# A nanobody against a bacterial RidA family protein

A glutamate on a helix sits in the middle of this site on a bacterial RidA family protein, with more acidic residues nearby, a loop on one side and a second helix alongside. The binder is a nanobody. All structures and outcomes here are computed, and better or worse refers to a predicted interface score, never a measured affinity.

Target sequence: MSKQQIIAKNGPKPGGAYSPGLRVGDFIFVSGQTPTDPATGKIVGETIEEQTTQTIENLKAILEAGGATLADVVKVSAHLTDLSLFQRYNQVYATYFPDPKPTRTTVGSQLLGFMVEIDAIAYVGKE

Starting nanobody: QVQLVESGGGLVQAGGSLRLSCAASGSSFSILFTGWYRQAPGKQRELVAVILATGIPTYADSVEGRSTISSDNAKNTVYLQLSSLKPEDTAVYYCNAMVRLLDPSNRVKKYWGQGTQVTVSS

Structure prediction before any mutation:
């Protein structure tokens, strides 16, 4: 199987040596998204609520450019700079993912000037 | 375009109460959440409370037990009830909302109100 790059028209552009999304067979891999406004390249928001919202909107934009939705996500990896923010992050997160929820790991991490980073894997097969 | 208008600020004696309102208007948007912030002179702006469109609230430690945030979705209005006010609660109170624009961009955007002054006298 070949790798097919996914770049969203109105979503985040690659900022380095990575693809925003890749499709391989029935899977879509979405690179770690940050709370970056795709139009300006700036970090959006001062709170975990604002940053989680923009981050998941960026994931959604890449998935949609690949022909998928958040409902197709089967795995989420989330990184927070401060795990005391977990409940507030999770309350926003829960508004985006329908049942059945994706599998998820959330961990504490040092991040590059923002509070949250999230990657995802989607499955678009018809098995 | 979305506009946010705060109201309900004013002068109050310590121990008193105020209800602040944040009314959103405009066309073709939905609100994801609304927050209240405050900024005292010479200090950084700080979060007071947030309410999600689902009605779930979060409060900053400084106001927990002394504030209630609520929403009236039919009126696109969020309220912040402040009670047991102290002189240190004196600040300009701002609301903001994170909204989804229902235009072809389908983007999320943050809007701020212009603020309402709360002054608590001792």
């Amino acid at each position: 199987m070949s790798k097919q790059q996914i770049i969203a028209k109105n979503g985040p552009k690659p900022g380095g040596a990575y693809s925003p999304g890749l499709r391989v067979g029935d899977f879509i891999f979405v690179s770690g998204q940050t709370p970056t406004d795709p139009a300006t390249g700036k970090i959006v928001g001062e709170t975990i609520e604002e940053q989680t919202t923009q981050t998941i909107e960026n994931l959604k934009a890449i998935l949609e450019a690949g022909g998928a939705t958040l409902a197709d996500v089967v795995k989420v990896s989330a990184h927070l700079t401060d795990l005391s923010l977990f409940q507030r992050y999770n309350q926003v997160y829960a508004t985006y993912f329908p049942d059945p929820k994706p599998t998820r790991t959330t961990v504490g991490s040092q991040l590059l000037g923002f509070m949250v980073e999230i990657d995802a894997i989607a499955y678009v097969g018809k098995e | 375009q979305v506009q946010l208008v705060e109201s309900g600020g004013g002068l109050v004696q310590a121990g008193g109460s105020l209800r602040l309102s944040c009314a959103a208007s405009g066309s073709s948007f939905s609100i994801l959440f609304t927050g209240w912030y405050r900024q005292a002179p010479g200090k950084q702006r700080e979060l007071v409370a947030v309410i999600l469109a689902t009605g779930i609230p979060t409060y900053a430690d400084s106001v927990e037990g002394r504030s209630t945030i609520s929403s009236d979705n039919a009126k696109n209005t969020v309220y912040l009830q402040l009670s047991s006010l102290k002189p240190e609660d004196t600040a300009v109170y701002y609301c903001n909302a994170m909204v989804r624009l229902l235009d072809p961009s389908n983007r999320v955007k943050k809007y701020w109100g212009q603020g309402t002054q709360v002054t608590v006298s001792s």

Numbering runs sequentially along each chain, without an antibody scheme. The central glutamate is the target's E50, which the binder's F33, N96, M98 and K110 contact at the start. Every edit is on the binder and is made to the best design so far, which is also the basis for comparison.

## The acidic helix and the edges of the site

What does I56→P + R100→A do to the starting design?

Computed binding goes down sharply, and no reliable pose emerges. I56 in CDR2 had rested against the target's Q91, while R100 in CDR3 formed a salt bridge with the target's E57, close to the like-charged K60. Alanine cannot make that bridge and proline restricts the backbone, so either could be responsible.

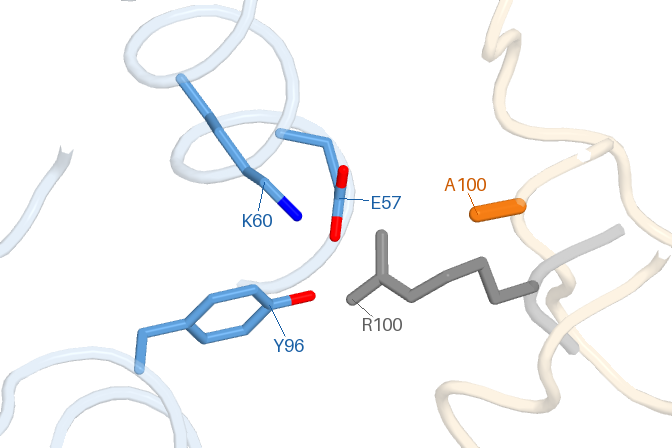
R100→A beside the target's E57, K60 and Y96, with the old side chain gray, the new one orange and target residues blue. In every panel, a dashed line is a polar contact in that particular model; some don't hold up in repeat predictions, and the text doesn't count them.

How does T54→S + K110→H compare?

It is about level by the score and is not kept. In CDR2, T54 only grazed the target's T95, and serine has no lasting contact. In CDR3, histidine replaces the salt bridge to the target's E50 with a hydrogen bond and lies against V44 and G45, suggesting that a positive charge is dispensable here.

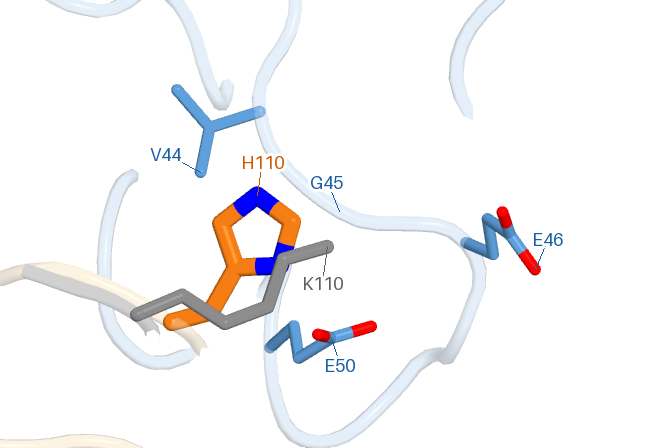
K110→H with the target's V44, G45, E46 and E50.

What happens with N96→S + M98→V in CDR3?

Computed binding hardly moves, and the starting design stays. Serine loses the hydrogen bond to the target's E50, and valine scarcely reaches E50 and T53, where methionine had packed. Those original contacts may contribute little.

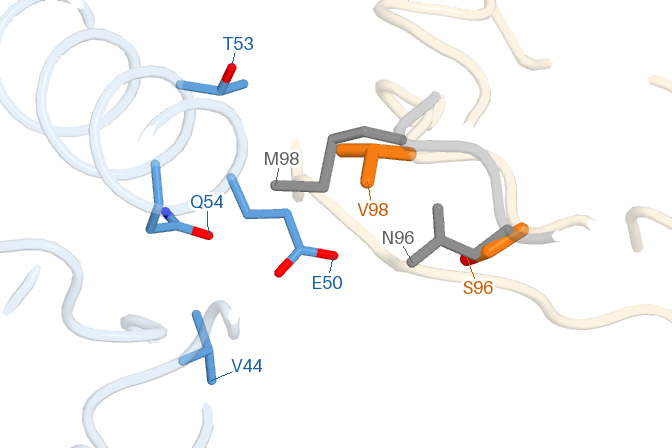
N96→S + M98→V with the target's V44, E50, T53 and Q54.

What is the effect of R100→I + N106→F?

The design underperforms badly in silico and has no dependable pose. R100 had paired with the target's E57, and N106 had brushed E57 and K60. Two hydrophobic side chains plausibly suit this charged patch poorly.

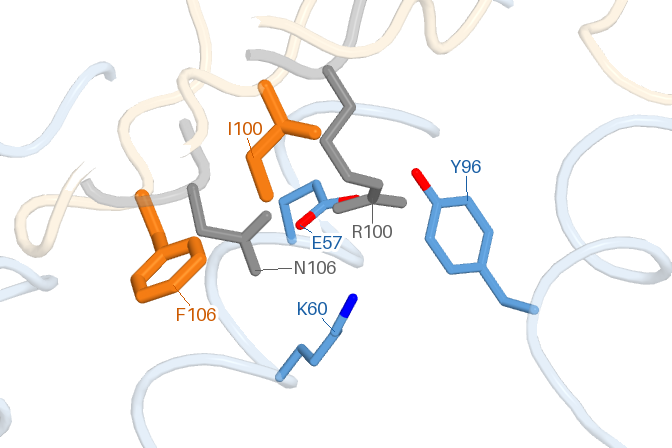
R100→I + N106→F near the target's E57, K60 and Y96.

Where does M98→K + R100→N lead?

It is far inferior by the score, again without a trustworthy pose. Lysine replaces the methionine that lay on the target's E50 and T53, and asparagine cannot form a salt bridge with E57. Each replacement of R100 so far accompanies a steep fall, though always with another edit.

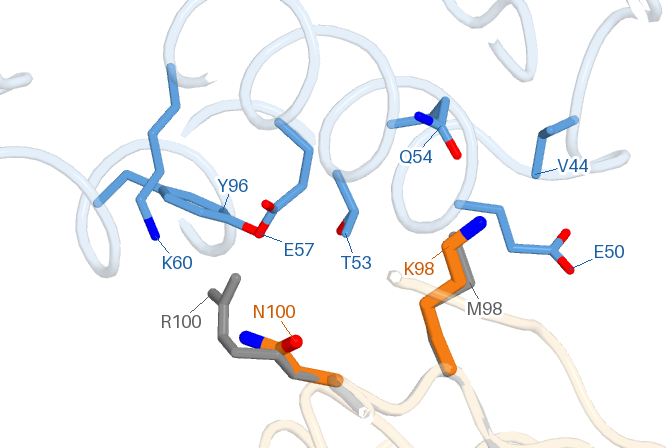
M98→K + R100→N, laid onto the earlier design's pose, with the target's E50, T53, E57 and K60.

## The faces of the two helices

What comes of F33→Y + V108→W?

Computed binding is essentially unchanged, and the edits are dropped. The binder shifts: position 33 in CDR1 moves from the target's E49 and E50 to E50 and T53, while position 108 in CDR3 trades T53 for P38 and keeps E57. CDR2 lets go of the target's Q91 and R88 in places, so gains and losses may cancel.

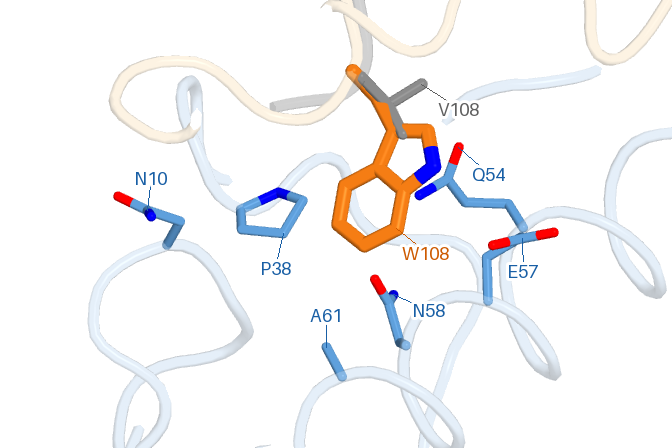
V108→W, with the old binder laid onto the new pose, near the target's P38, Q54 and E57.

How does I56→S + M98→Y fare?

It outperforms the starting design in silico and becomes the best design so far. Serine retains only a light touch on the target's Q91. Tyrosine packs on the target's E50 and T53 as methionine did, and adds a hydrogen bond to E50. A ring with a hydroxyl seems well suited to covering a helix while pairing with its carboxylate, although the two edits are not separated.

Elsewhere, the binder's F33 reaches the target's V92, T54 hydrogen-bonds to Q91, and N106 forms a backbone hydrogen bond with K60. The salt bridges from R100 and K110 disappear, so this pose evidently does without them.

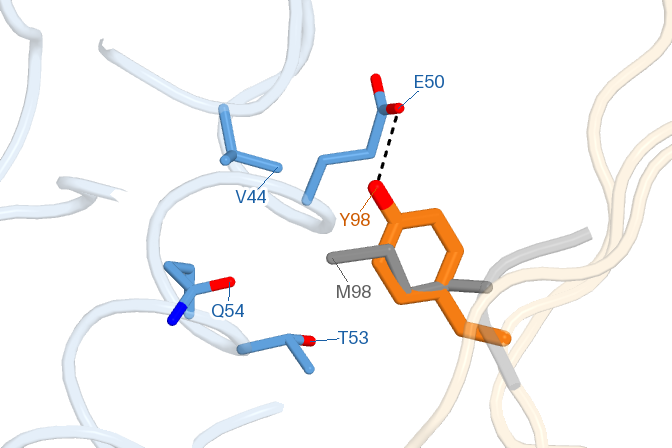
M98→Y with the target's V44, E50, T53 and Q54.

With S56 and Y98 in place, what does F33→Y + S105→D do?

Computed binding goes down steeply. Y33 hydrogen-bonds to the target's T47 but leaves V92, and position 105 in CDR3 drifts from the target's K60 toward N10. The pose shifts and the hydrogen bonds from the binder's T54, Y98 and N106 are lost, probably outweighing the new one.

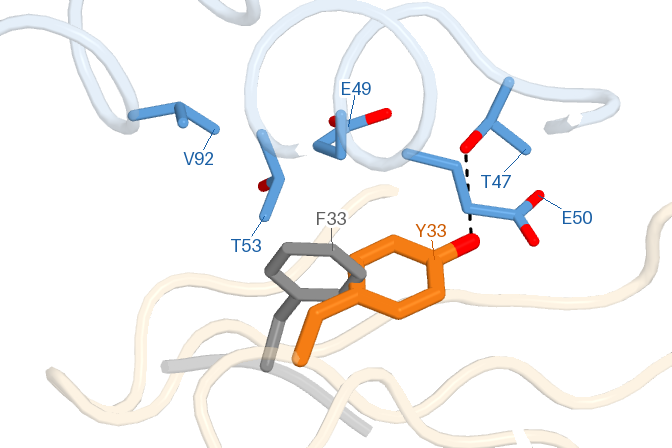
F33→Y with the target's T47, E49, E50, T53 and V92.

What about L32→F + S105→R?

The design is inferior by the score. L32 in CDR1 only skimmed the target's T95 and Y96, whereas phenylalanine packs on both and on T53 and V92. R105 gains a backbone hydrogen bond with the target's K60. However, the binder's F33 loses V92, Y98 loses T53 and T54 loses its bond to Q91, so the new ring may displace its neighbours.

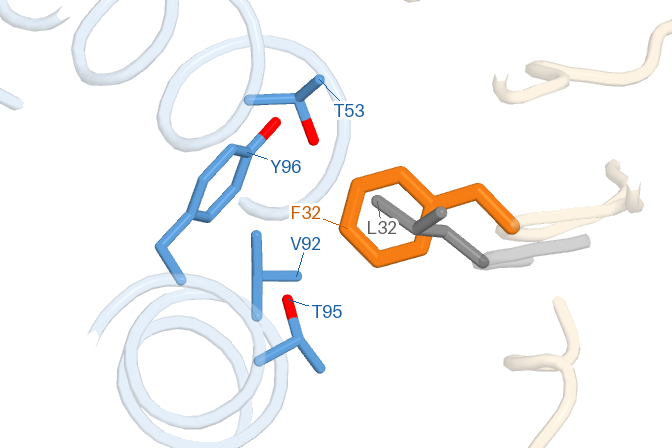
L32→F with the target's T53, V92, T95 and Y96.

## CDR3 across E50 and K60

What follows from Y98→M + K109→Y?

The design underperforms by a wide margin in silico. Methionine packs on the target's V44, E50 and T53 but has no hydroxyl to bond with E50. Position 109 has no stable target contact before or after. The binder's hydrogen bonds from T54 to Q91 and N106 to K60 also vanish.

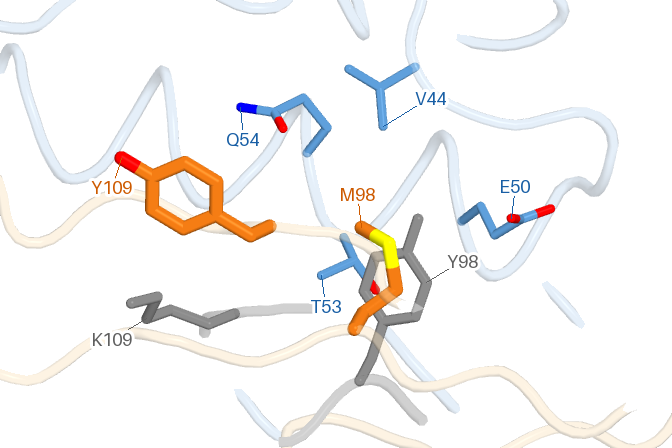
Y98→M + K109→Y with the target's V44, E50, T53 and Q54.

And Y98→M + N106→G?

Computed binding goes down. Methionine lies on the target's E50, T53 and Q54, and glycine loses the bond with K60. As the pose shifts, the binder's framework Y37 switches its hydrogen bond from E50 to E49. Both returns to methionine do worse, which supports tyrosine at 98 without isolating its effect.

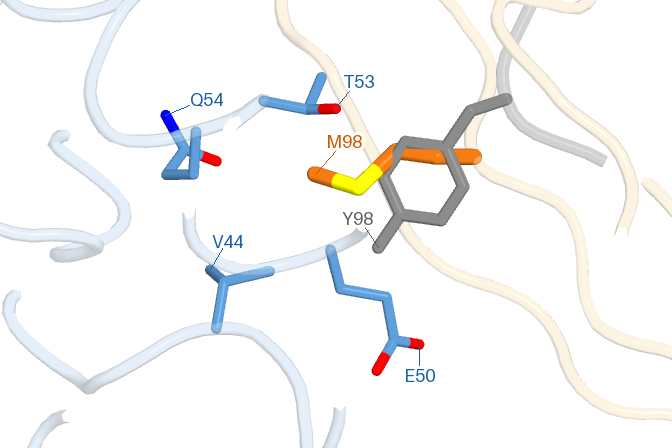
Y98→M with the target's V44, E50, T53 and Q54.

## CDR1 and CDR2 along the helices

How does F33→L + N106→G turn out?

It is inferior by the score. Leucine keeps the target's E49 and E50 but misses V92, and glycine again loses K60, perhaps because it loosens the loop. The binder's T54 and Y98 lose their hydrogen bonds, and the return of the salt bridge from R100 to E57 does not compensate.

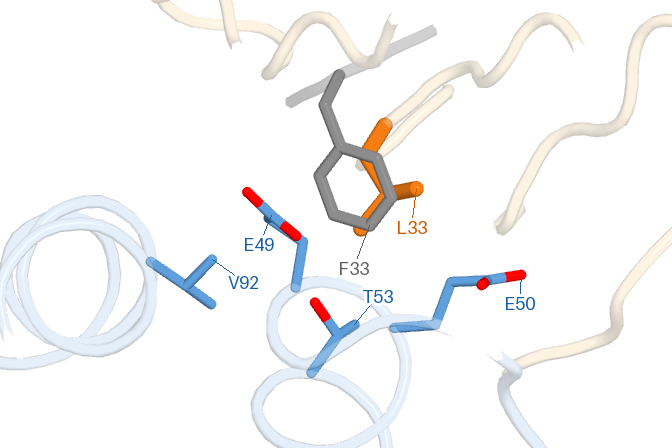
F33→L with the target's E49, E50, T53 and V92.

What does F33→R + N96→L bring?

Computed binding falls heavily, leaving no credible pose. F33 had spanned the target's E49, E50 and V92, while N96 just touched E50. Arginine might seem a match for the glutamates, but this spot may need a nonpolar ring. The leucine could also be responsible.

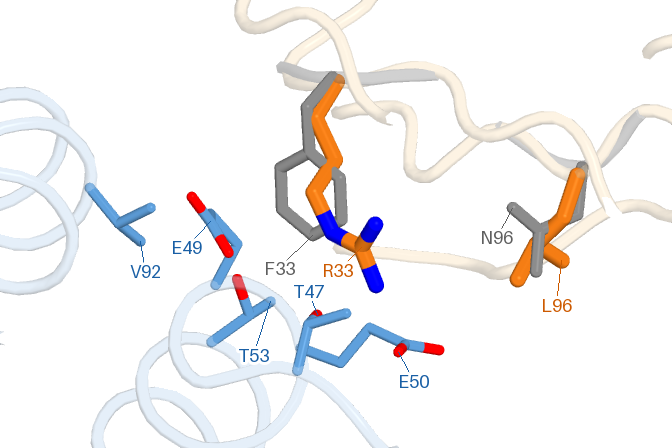
F33→R + N96→L, laid onto the earlier design's pose, with the target's E49, E50 and V92.

What is the result of L52→G + S105→N?

The design is far inferior by the score. L52 in CDR2 had packed on the target's Q91, whereas glycine, in a shifted pose, only brushes T53, E57 and Y96. Position 105 loses its faint contact with K60, and the binder's T54 and N106 lose their hydrogen bonds. Leucine's bulk may help seat CDR2.

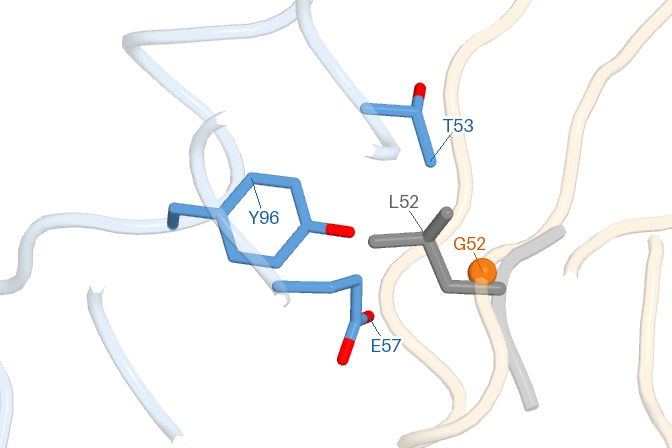
L52→G, with the old binder laid onto the new pose, near the target's T53, E57 and Y96.

Where does L32→R + R100→Q stand?

It underperforms in silico. Both original residues lightly touched the target's T95 and Y96. R32 now hydrogen-bonds to T95 and packs on Y96, while Q100 has no persistent contact. As with F32, a larger residue here coincides with the binder's F33 leaving V92 and T54 losing its bond to Q91.

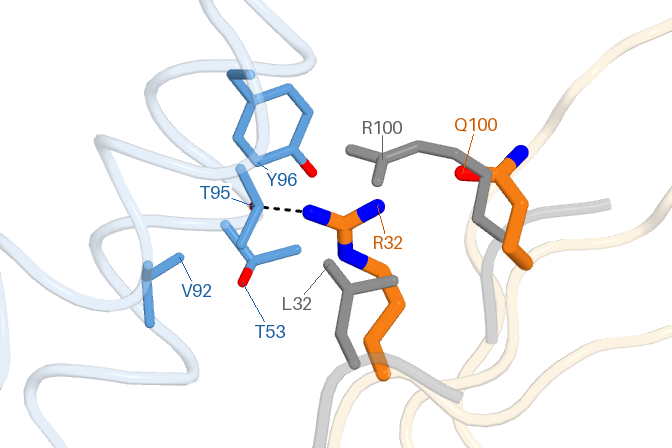
L32→R + R100→Q with the target's T53, V92, T95 and Y96.

What happens with F33→K + R100→F?

Computed binding drops a long way, and the binder adopts a different pose. K33 leaves the target's E49, E50 and V92 for a salt bridge with E57 and a hydrogen bond to Y96. Position 100 moves from T95 and Y96 to E49. Attractive individual contacts apparently cannot replace the former arrangement.

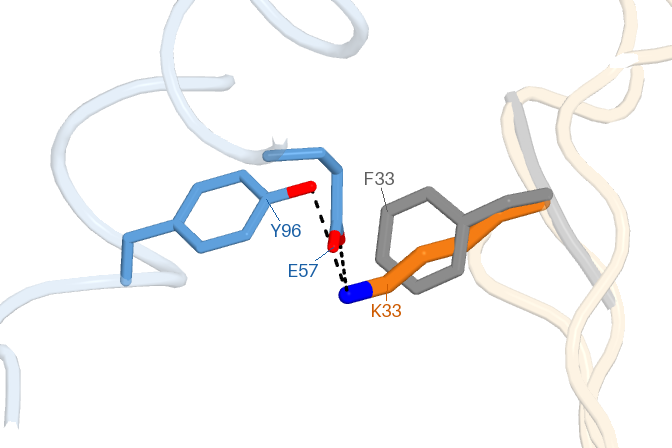
F33→K, with the old binder laid onto the new pose, beside the target's E57 and Y96.

## The loop beside E50

How does L101→F + K110→R in CDR3 perform?

It is superior by the score and becomes the best design so far. Neither original residue held a steady contact, and F101 still has none. R110 grazes the target's V44, G45 and E50, while the binder's R100 now packs on Y96. These small changes do not clearly explain the gain, and an effect on loop shape is only a possibility.

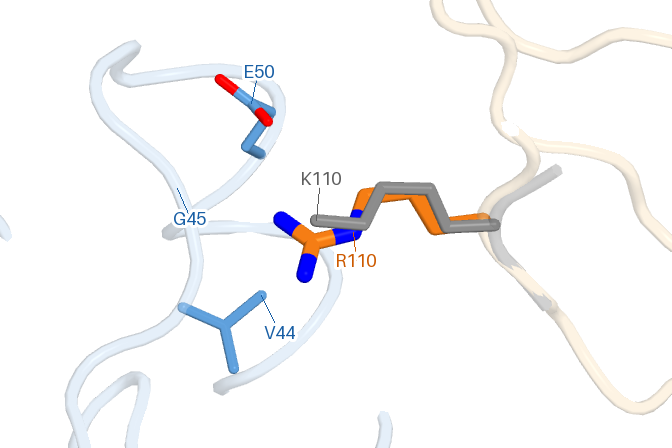
K110→R with the target's V44, G45 and E50.

With F101 and R110 carried forward, what does F33→Y + R110→Y do?

The design underperforms severely in silico, with no convincing pose. F33 had covered the target's E49, E50 and V92, and R110 had touched the edge of the loop. Y33 was tolerated alongside W108 in the starting design, so any cost of its hydroxyl probably depends on the pose and the partner edit.

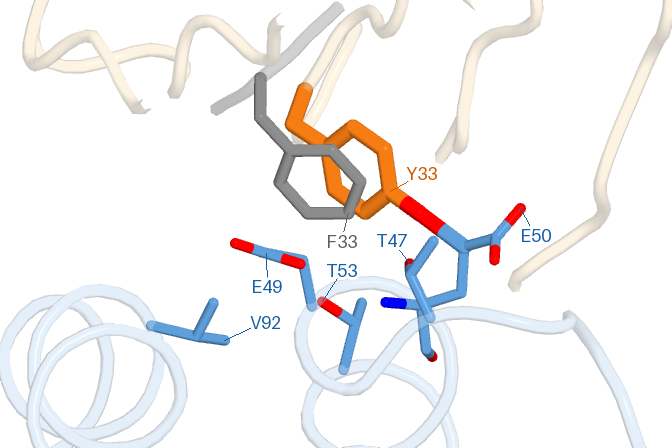
F33→Y with the target's T47, E49, E50, T53 and V92.

## What this target asks of a binder

The best design overall carries I56→S + M98→Y + L101→F + K110→R. It is far superior to the start by the score, and its interface is predicted with confidence.

Final nanobody: QVQLVESGGGLVQAGGSLRLSCAASGSSFSILFTGWYRQAPGKQRELVAVILATGSPTYADSVEGRSTISSDNAKNTVYLQLSSLKPEDTAVYYCNAYVRFLDPSNRVKRYWGQGTQVTVSS

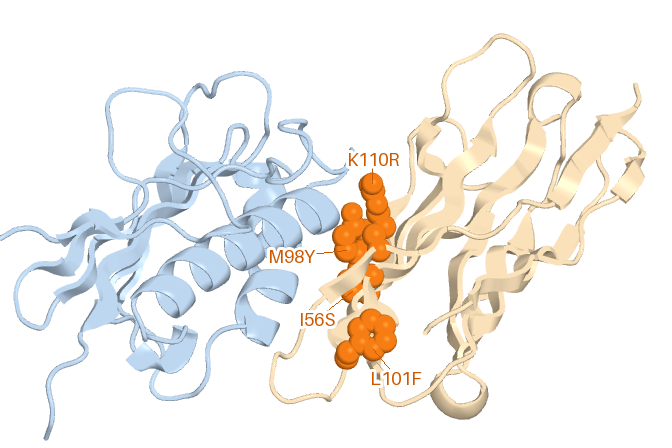
The whole final complex, with the target pale blue, the binder pale orange and side chains that differ from the start as orange spheres.

The predictions favor packing and hydrogen bonds around the target's E50. The binder's Y98 covers E50 and T53, both Y98 and Y37 donate hydrogen bonds to E50, and a phenylalanine at 33 spans E49, E50 and V92. On the second helix, they favor leucine at 52 against the target's Q91, with threonines at 54 and 58 bonding to Q91 and R88.

Around this core, the binder's R100 lies along the target's T95 and Y96 and bonds to the backbone of T95. The binder's S105 and N106 make backbone hydrogen bonds with K60, V108 rests on T53 and E57, and framework L47 meets the target's T47.

Because edits came in pairs, the cautions are inferences. The predictions disfavor replacing R100 or Y98, putting a positive charge at 33, enlarging L32, and placing glycine at 52 or 106. Despite the acidic surface, they favor preserving the contacts across both helices over adding salt bridges.